The binder, an antibody Fv, covers a tyrosine-rich stretch of β-strands on a YmaF family protein, together with an adjoining loop and the C-terminal tail. All structures and binding outcomes described here are computed predictions, not experimental measurements.

Target sequence: MYTSDYHVHSYNSRTSLTNGHIHCMDGITGNGIPYSSSHVHYYCGVTTFDDGHVHYYRGATGPEIYLPGGGHTHAYSGCTTHDFAHAHAYSGQTSNADFPHLFNKAYK

Starting binder: VH: QVQLVQSGAEVKKPGSSVKVSCKASGGSFSYDLFHWVRQAPGQGLEWIGRIFPVKGSTNYNQKFKGRATITADKSTSTAYMELSSLRSEDTAVYYCAREKFSNFGLLDYWGQGTLVTVSS VL: QIQLTQSPSSLSASVGDRVTITCSASSSIINLYWYQQKPGKAPKAWIYYTDNLESGVPSRFSGSGSGTDYTLTISSLQPEDFATYYCQQDYNEIITFGGGTKVEIK

Predicted starting complex, target first:
Amino acid sequence: MYTSDYHVHSYNSRTSLTNGHIHCMDGITGNGIPYSSSHVHYYCGVTTFDDGHVHYYRGATGPEIYLPGGGHTHAYSGCTTHDFAHAHAYSGQTSNADFPHLFNKAYK
Amino acid sequence: QVQLVQSGAEVKKPGSSVKVSCKASGGSFSYDLFHWVRQAPGQGLEWIGRIFPVKGSTNYNQKFKGRATITADKSTSTAYMELSSLRSEDTAVYYCAREKFSNFGLLDYWGQGTLVTVSS
Amino acid sequence: QIQLTQSPSSLSASVGDRVTITCSASSSIINLYWYQQKPGKAPKAWIYYTDNLESGVPSRFSGSGSGTDYTLTISSLQPEDFATYYCQQDYNEIITFGGGTKVEIK
């Protein structure tokens, strides 16, 4: 079952250039969540502190994208929270799955 | 400790509106999500909608779109739900419930409920 | 919008019985949640992400399932488990609840 398949993905990306600046996103997803015959991962976090502020983000990845050499990644996209009168878009792909040390306390 | 305290019971006439408040404490009001769920006497739970205060964005159950308006006041940490054009079938206990930013989909804290009675 | 059908709508069982409640979705969902509600009280979060128990929930409770078919099981029913149980889903940020299952003790 899904709780016995403990794996997460790391991610990093730069947000869109908005109001003359960007932020960076760097984090680790929650465990895999079943979705039809596939799975997805929730992610949330806070951006880097740039231009005197931060933004928050949360979302779900798309389903797994299998790699030729084994393992898989997930695509993600969305927008940050609207703070300081603006928001940033983001998109990216996660790392390959990471199984050892999988417990991420930031998620339920 | 997160607490959600709702406004008191209301008795309304058909065709009028009601606005229920939900004051939150002990959490990160702006960055958590606040849901409204109702329960008619002897019936199940029915989701009305939710607000994400930092974005000001709302999602509604299609059944209530056009009649329900969910708002938030970040300065007082209070969420509101207004339901217009009331009918007798809107008689129910109205709950607010919190979804923590990182706990996707889970309604982990609930208010005490507000009874709204629509008398014919 | 995804419909959740709970079965049975009510049941009576004896202390010590194994109780199983089902929740079927009209199409595939990502997560299923369970809530316990006692008369005159607000619902309490009970099981999240299909099979994770909230803090303070006794280990006799379990959840399972995937796709469209999900269950809540009580391995050995206790008197304090008398309540109504609701399933919930949140696919596409639209929440729906099952109709509820009332558990009564004989």
């Amino acid at each position: 079952m899904y709780t016995s398949d403990y794996h997460v993905h790391s991610y990093n990306s730069r947000t869109s250039l908005t109001n003359g600046h960007i932020h960076c996103m760097d984090g680790i997803t929650g465990n895999g969540i079943p979705y039809s015959s596939s799975h997805v991962h929730y992610y949330c976090g806070v951006t880097t502190f740039d231009d005197g502020h931060v933004h928050y983000y949360r979302g779900a990845t798309g389903p797994e994208i299998y790699l030729p050499g084994g393992g898989h990644t997930h695509a993600y996209s969305g927008c940050t929270t609207h703070d300081f009168a603006h928001a940033h878009a983001y998109s990216g792909q996660t790392s390959n799955a990471d199984f050892p040390h999988l417990f991420n306390k930031a998620y339920k | 400790q997160v607490q959600l305290v709702q406004s008191g019971a209301e008795v309304k006439k058909p065709g009028s509106s009601v606005k229920v408040s939900c004051k939150a404490s002990g959490g990160s009001f702006s960055y958590d999500l606040f849901h409204w769920v109702r329960q008619a006497p002897g019936q199940g739970l029915e989701w009305i909608g939710r607000i994400f205060p930092v974005k000001g964005s709302t999602n509604y159950n299609q059944k209530f779109k056009g009649r329900a308006t969910i708002t938030a006041d970040k300065s007082t940490s209070t969420a509101y739900m207004e339901l217009s054009s009331l009918r007798s079938e809107d008689t129910a206990v109205y709950y607010c419930a919190r979804e923590k930013f990182s706990n996707f989909g889970l309604l982990d804290y609930w208010g005490q409920g507000t009874l709204v009675t629509v008398s014919s | 919008q995804i419909q959740l059908t709970q079965s049975p709508s009510s049941l009576s069982a004896s202390v010590g019985d194994r109780v199983t409640i089902t929740c079927s979705a009209s199409s595939s969902i990502i997560n299923l949640y369970w809530y316990q509600q006692k008369p005159g009280k607000a619902p309490k979060a009970w099981i999240y992400y299909t099979d994770n128990l909230e803090s303070g929930v006794p280990s006799r409770f379990s959840g399972s399932g995937s796709g469209t078919d999900y269950t809540l099981t009580i391995s050995s029913l206790q008197p304090e488990d008398f309540a109504t149980y609701y399933c919930q889903q949140d696919y596409n940020e639209i929440i729906t609840f099952g109709g509820g299952t009332k558990v009564e003790i004989k």

Numbering is sequential along each chain and follows no antibody convention. Each mutant is built on, and compared with, the best design so far, called the template. Its mutations carry forward only if it replaces that template.

The first mutant combines heavy-chain F104P with light-chain N52K. In CDR-H3, F104 rests against target Y42, R58, G59 and Y107, whereas N52 in CDR-L2 has no stable partner. On our reading, the pair is a large predicted loss for binding. No reliable complex emerges. Loss of the aromatic ring is a plausible cause, although this mutant cannot separate the two changes.

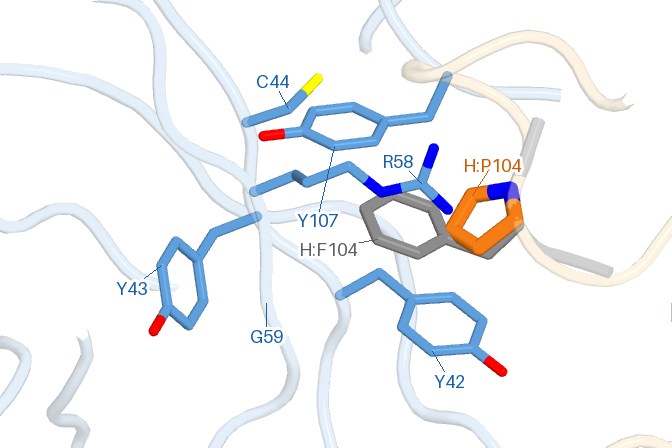
Heavy-chain F104P is overlaid on the template pose near target Y42, R58 and Y107, with the old side chain gray, the new one orange and target residues blue. These views use one predicted model apiece and draw its polar contacts as dashes; a bond that most other predictions lack is treated as absent in the text.

Heavy-chain N103E alters a CDR-H3 asparagine that lies against target K108. The mutant is predicted to be a poorer binder than the template. Its placement is uncertain, and the contacts do not explain why a glutamate fails to profit from the neighboring lysine.

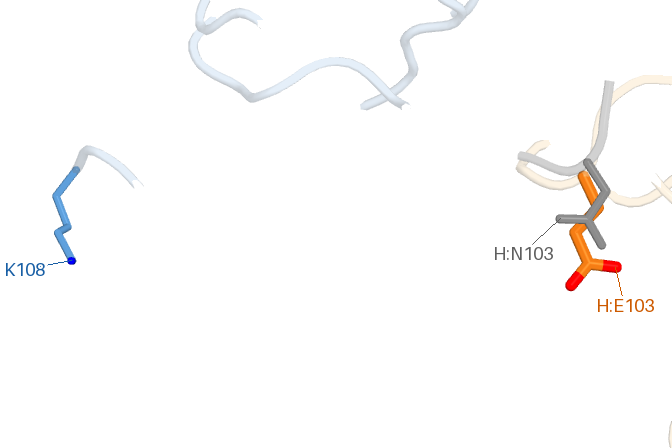
Heavy-chain N103E is shown with target K108.

Light-chain S28Q and Y91V come together. S28 in CDR-L1 grazes target S36, while Y91 in CDR-L3 packs against and hydrogen-bonds to target Y35. The combination is computed to be unfavorable for binding. The new contacts are unresolved. Valine lacks both the ring and the hydroxyl of tyrosine, but either mutation could be responsible.

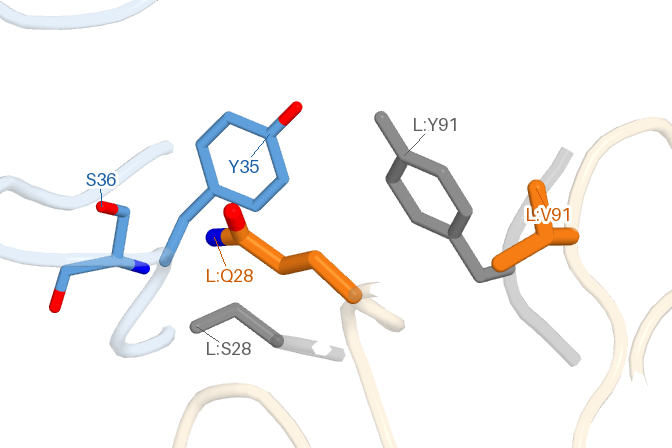
Light-chain S28Q and Y91V are shown with target Y35 and S36.

Heavy-chain F101P replaces a CDR-H3 residue that contacts target C44, Y56, Y57 and R58 and makes a backbone hydrogen bond to that arginine. In the calculations, it appears to compromise binding severely. The Fv finds no dependable position, perhaps because proline cannot fill the space left by the ring and also restricts the backbone.

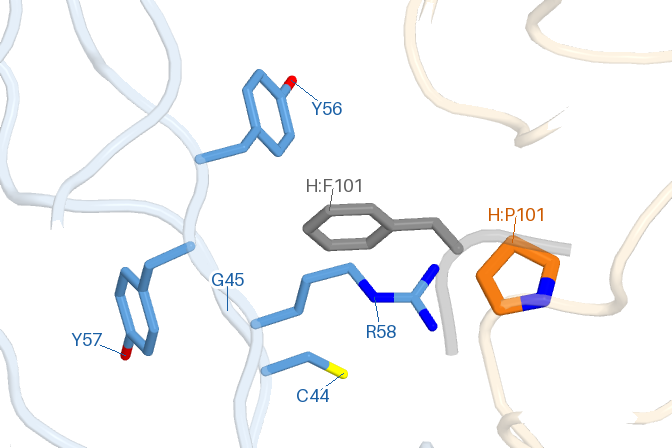
Heavy-chain F101P is overlaid on the template pose near target C44, Y56, Y57 and R58.

Heavy-chain Y31L is paired with light-chain Y48N. Y31 in CDR-H1 touches target Y56 and T81 and hydrogen-bonds to target D83, while framework Y48 lies against target K108. The predicted consequence for complex formation is a large loss. The bound geometry is uncertain, and removal of either tyrosine, or both, may account for the decline.

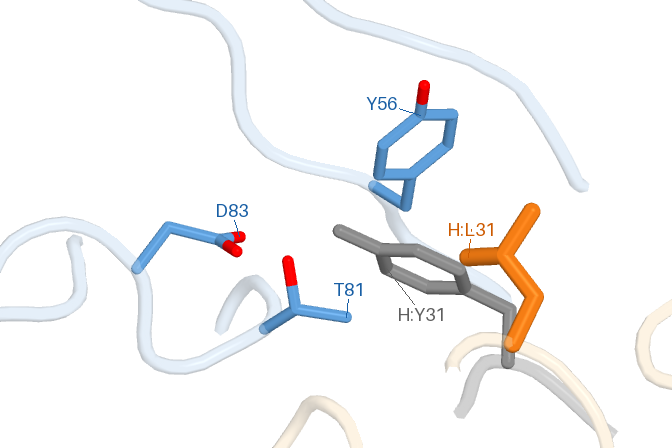
Heavy-chain Y31L is shown with target Y56, T81 and D83.

Heavy-chain F101W enlarges the ring that meets target C44, Y56, Y57 and R58. This mutation is expected to hurt binding greatly. No trustworthy arrangement results. Because tryptophan is also aromatic, the site probably selects for the size and shape of phenylalanine.

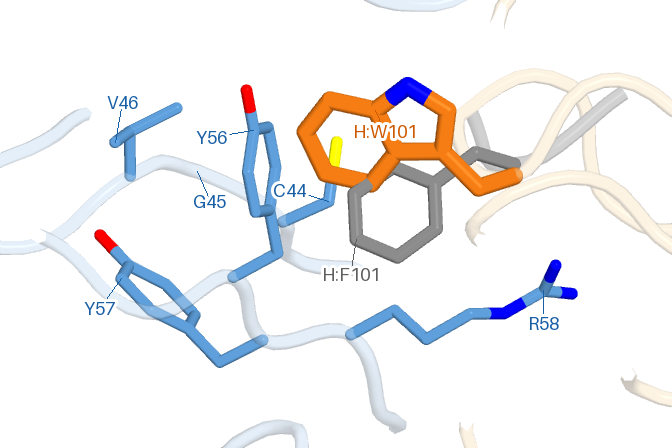
Heavy-chain F101W is shown with target C44, Y56, Y57 and R58.

Heavy-chain K55S shortens a CDR-H2 side chain that brushes target C79, T80, T81 and H82. We read it as a predicted gain for binding, and the mutant becomes the template. The serine only skims target H82 and D83, but its neighbors change partners. Heavy-chain F52 trades target R58 for Y56 and T81, heavy-chain V54 trades target T81 for Y56, and light-chain I30 leaves target I33. A smaller, uncharged residue may let CDR-H2 settle more comfortably against the target.

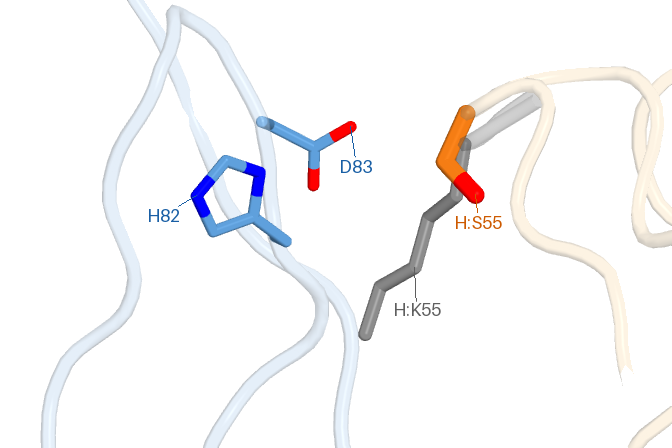
Heavy-chain K55S is shown near target H82 and D83, with the previous binder overlaid on the new pose.

Heavy-chain F101I accompanies light-chain N31D. F101 sits against target C44 and Y56 through R58, while N31 in CDR-L1 touches and hydrogen-bonds to target Y42. The model makes this a far poorer binder than the template. It cannot be placed reliably. A branched side chain may fit the phenylalanine site badly, though the aspartate could also contribute.

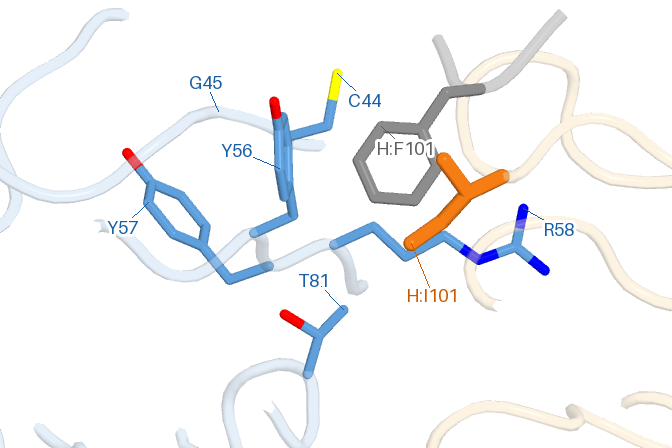
Heavy-chain F101I is shown with target C44, Y56, Y57 and R58.

Heavy-chain F104P is next made alone, replacing a ring that now contacts target Y42, Y43, C44, R58 and Y107. It is strongly unfavorable for predicted binding. No well-defined complex forms, so the proline is damaging even without light-chain N52K, presumably because it removes a broad packing surface.

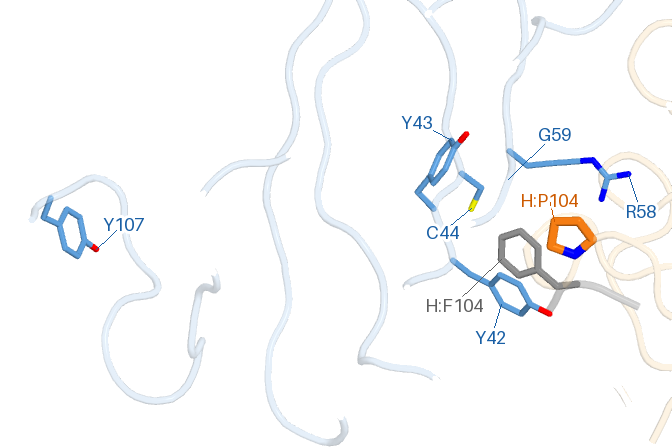
Heavy-chain F104P is shown with target Y42, Y43, C44, R58 and Y107.

Light-chain N31L and Y48M replace the asparagine hydrogen-bonded to target Y42 and the tyrosine beside target K108. As modelled, they appear to compromise binding. The leucine merely grazes target I33, and the methionine has no lasting contact. Heavy-chain S102 also loses its hydrogen bond to the target A106 backbone, and heavy-chain N103 and F104 lose target K108 and Y43, respectively. A looser hold on the tail may explain the result, but neither mutation is isolated.

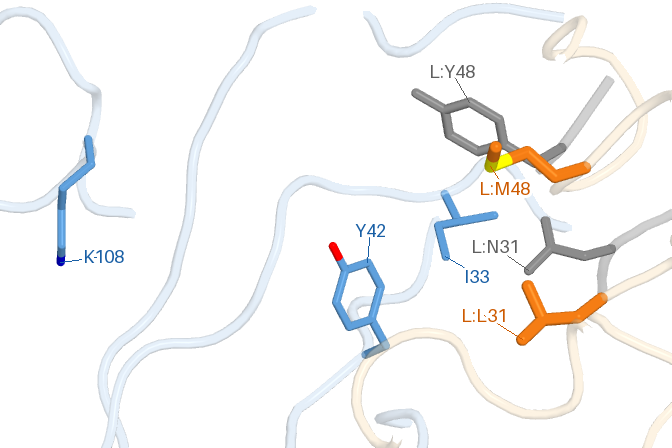
Light-chain N31L and Y48M are shown with target I33, Y42 and K108.

Heavy-chain N103D and F104L change adjacent residues, the first touching target K108 and the second target Y42, Y43, C44, R58 and Y107. For complex formation, the computed consequence is a large loss. New contacts cannot be assigned. Both an acid at the first position and a missing ring at the second are plausible causes, given the earlier single mutants.

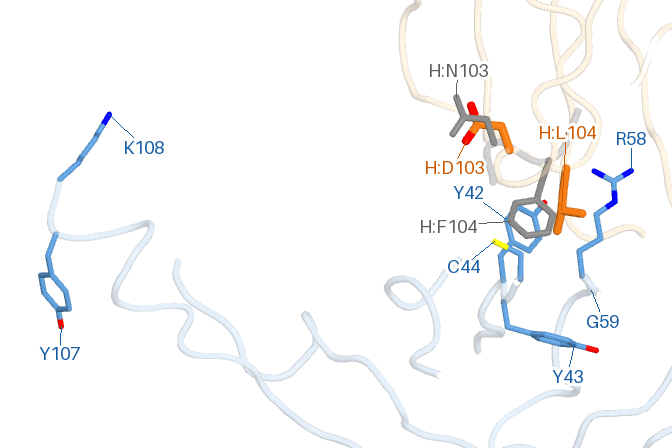
Heavy-chain N103D and F104L are shown with target Y42, R58, Y107 and K108.

Heavy-chain E99Q neutralizes the CDR-H3 glutamate that forms a salt bridge with target R58. This change is predicted to hurt binding severely. The docking becomes uncertain. Since glutamine is nearly the same size, the negative charge is probably what matters.

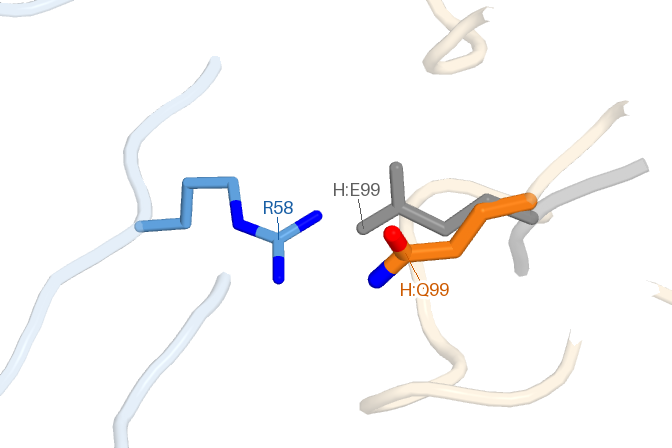
Heavy-chain E99Q is shown with target R58.

Heavy-chain F104M puts a flexible hydrophobic chain in place of the ring against target Y42, Y43, C44, R58 and Y107. We take the prediction as a large loss for binding. No convincing bound structure appears, which suggests that hydrophobicity cannot substitute for a flat, rigid ring.

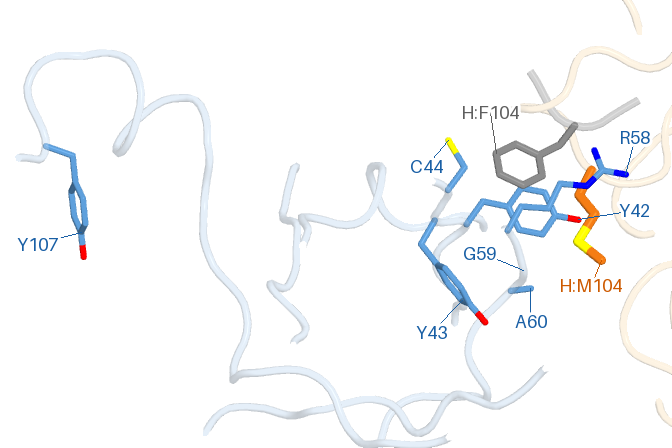
Heavy-chain F104M is shown with target Y42, Y43, C44, R58 and Y107.

Light-chain N31E and D90W both lie near target Y42, which N31 touches and hydrogen-bonds to and which D90 in CDR-L3 only brushes. The mutant is predicted to be a better binder than the template and replaces it. The glutamate contacts target I33 and Y42, and the tryptophan spans target Y42 and R58. Light-chain S28 gains target Y35, and light-chain I30 gains target I33 and Y42. Meanwhile, light-chain Y49 leaves target Y42, and heavy-chain S102 loses its bond to target A106. The indole may supply useful packing against tyrosine and arginine, but the gain belongs to the pair.

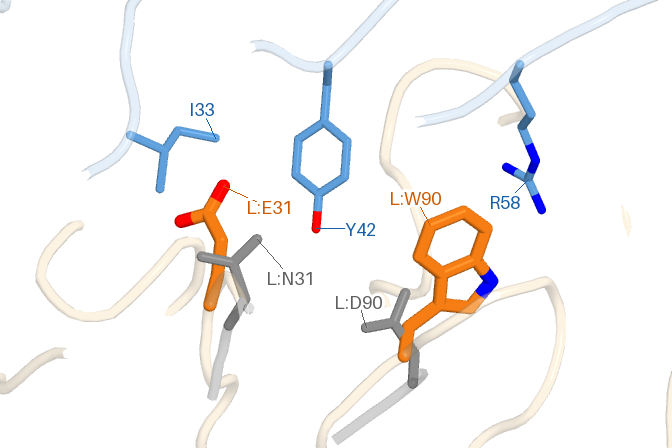
Light-chain N31E and D90W are shown with target I33, Y42 and R58.

Light-chain E93Q removes the charge from a CDR-L3 residue that is salt-bridged to target R58 in this template. It is computed to be unfavorable for binding. The glutamine scarcely reaches the arginine, and light-chain W90 loses its contact there too. The salt bridge may therefore also hold target R58 against the tryptophan.

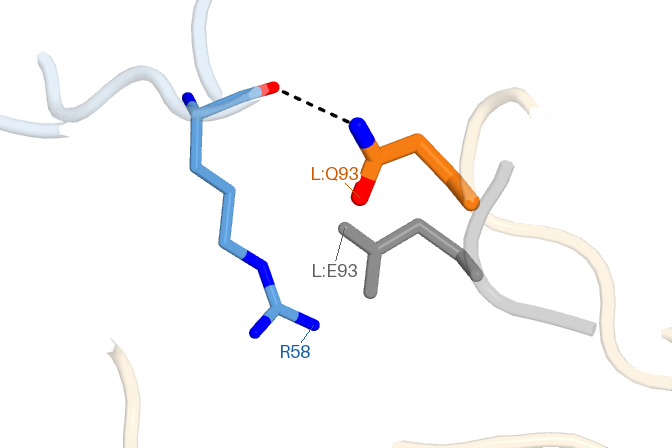
Light-chain E93Q is shown with target R58.

Heavy-chain F104R introduces a positive charge where the ring meets target Y42, Y43, C44 and R58. In the prediction, it appears to compromise binding severely. The new arginine retains only target Y42 and R58, while heavy-chain F101 loses target C44 and light-chain W90 loses target R58. Repulsion between the two arginines probably compounds the loss of the ring.

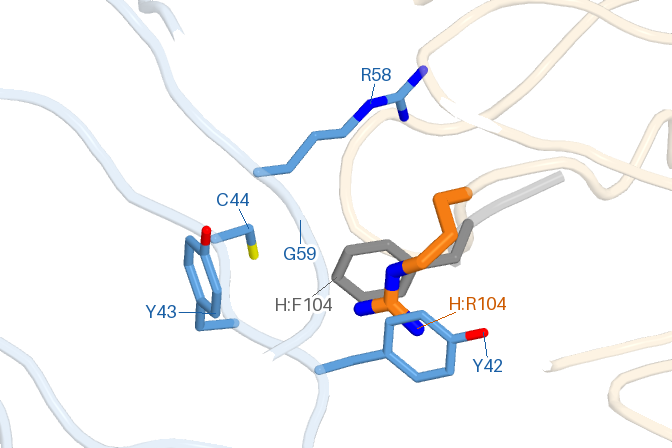
Heavy-chain F104R is shown with target Y42, Y43, C44 and R58.

Light-chain E31G removes the side chain lying against target I33 and Y42. The predicted consequence for complex formation is a gain, and the mutation is kept. Glycine makes no persistent contact, but light-chain Y49 regains target Y42. Removing a charged group from this largely nonpolar patch may lower the cost of shedding water and leave room for the tyrosines to meet.

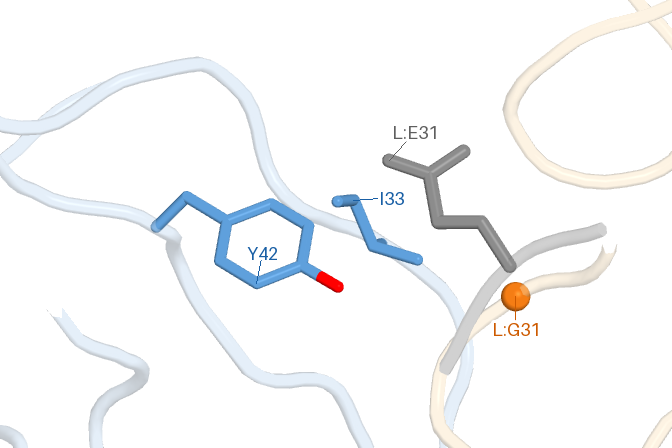
Light-chain E31G is shown with target I33 and Y42.

The best design overall carries heavy-chain K55S and light-chain N31G and D90W relative to the start. It is predicted to bind far better than the starting Fv, and its interface is modelled with confidence.

Final binder: VH: QVQLVQSGAEVKKPGSSVKVSCKASGGSFSYDLFHWVRQAPGQGLEWIGRIFPVSGSTNYNQKFKGRATITADKSTSTAYMELSSLRSEDTAVYYCAREKFSNFGLLDYWGQGTLVTVSS VL: QIQLTQSPSSLSASVGDRVTITCSASSSIIGLYWYQQKPGKAPKAWIYYTDNLESGVPSRFSGSGSGTDYTLTISSLQPEDFATYYCQQWYNEIITFGGGTKVEIK

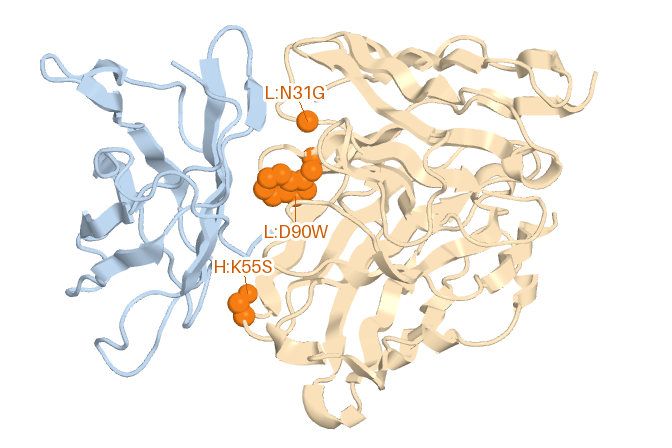
The final complex is shown with the target pale blue, the binder pale orange and the side chains that differ from the start as orange spheres.

The predictions favor a binder organized around target R58 and the nearby Y42 and Y56. Heavy-chain positions 101 and 104 both call for phenylalanine, which outperforms every replacement tried. Heavy-chain E99 and light-chain E93 supply negative charges for the arginine, and neutralizing the former costs more. At the tail, target K108 is held by heavy-chain N103 and L106 and light-chain Y48, Y49 and E54, although only N103 is tested alone.

Around this core, the predictions favor small, uncharged residues: serine over lysine at heavy-chain 55 and glycine over glutamate at light-chain 31. Tryptophan at light-chain 90 fits well, though its separate contribution is unknown. They disfavor reshaping either central phenylalanine, neutralizing the glutamates beside target R58, and placing an acid at heavy-chain 103. Double mutants also suggest caution in replacing the tyrosines at heavy-chain 31 and light-chain 48 and 91.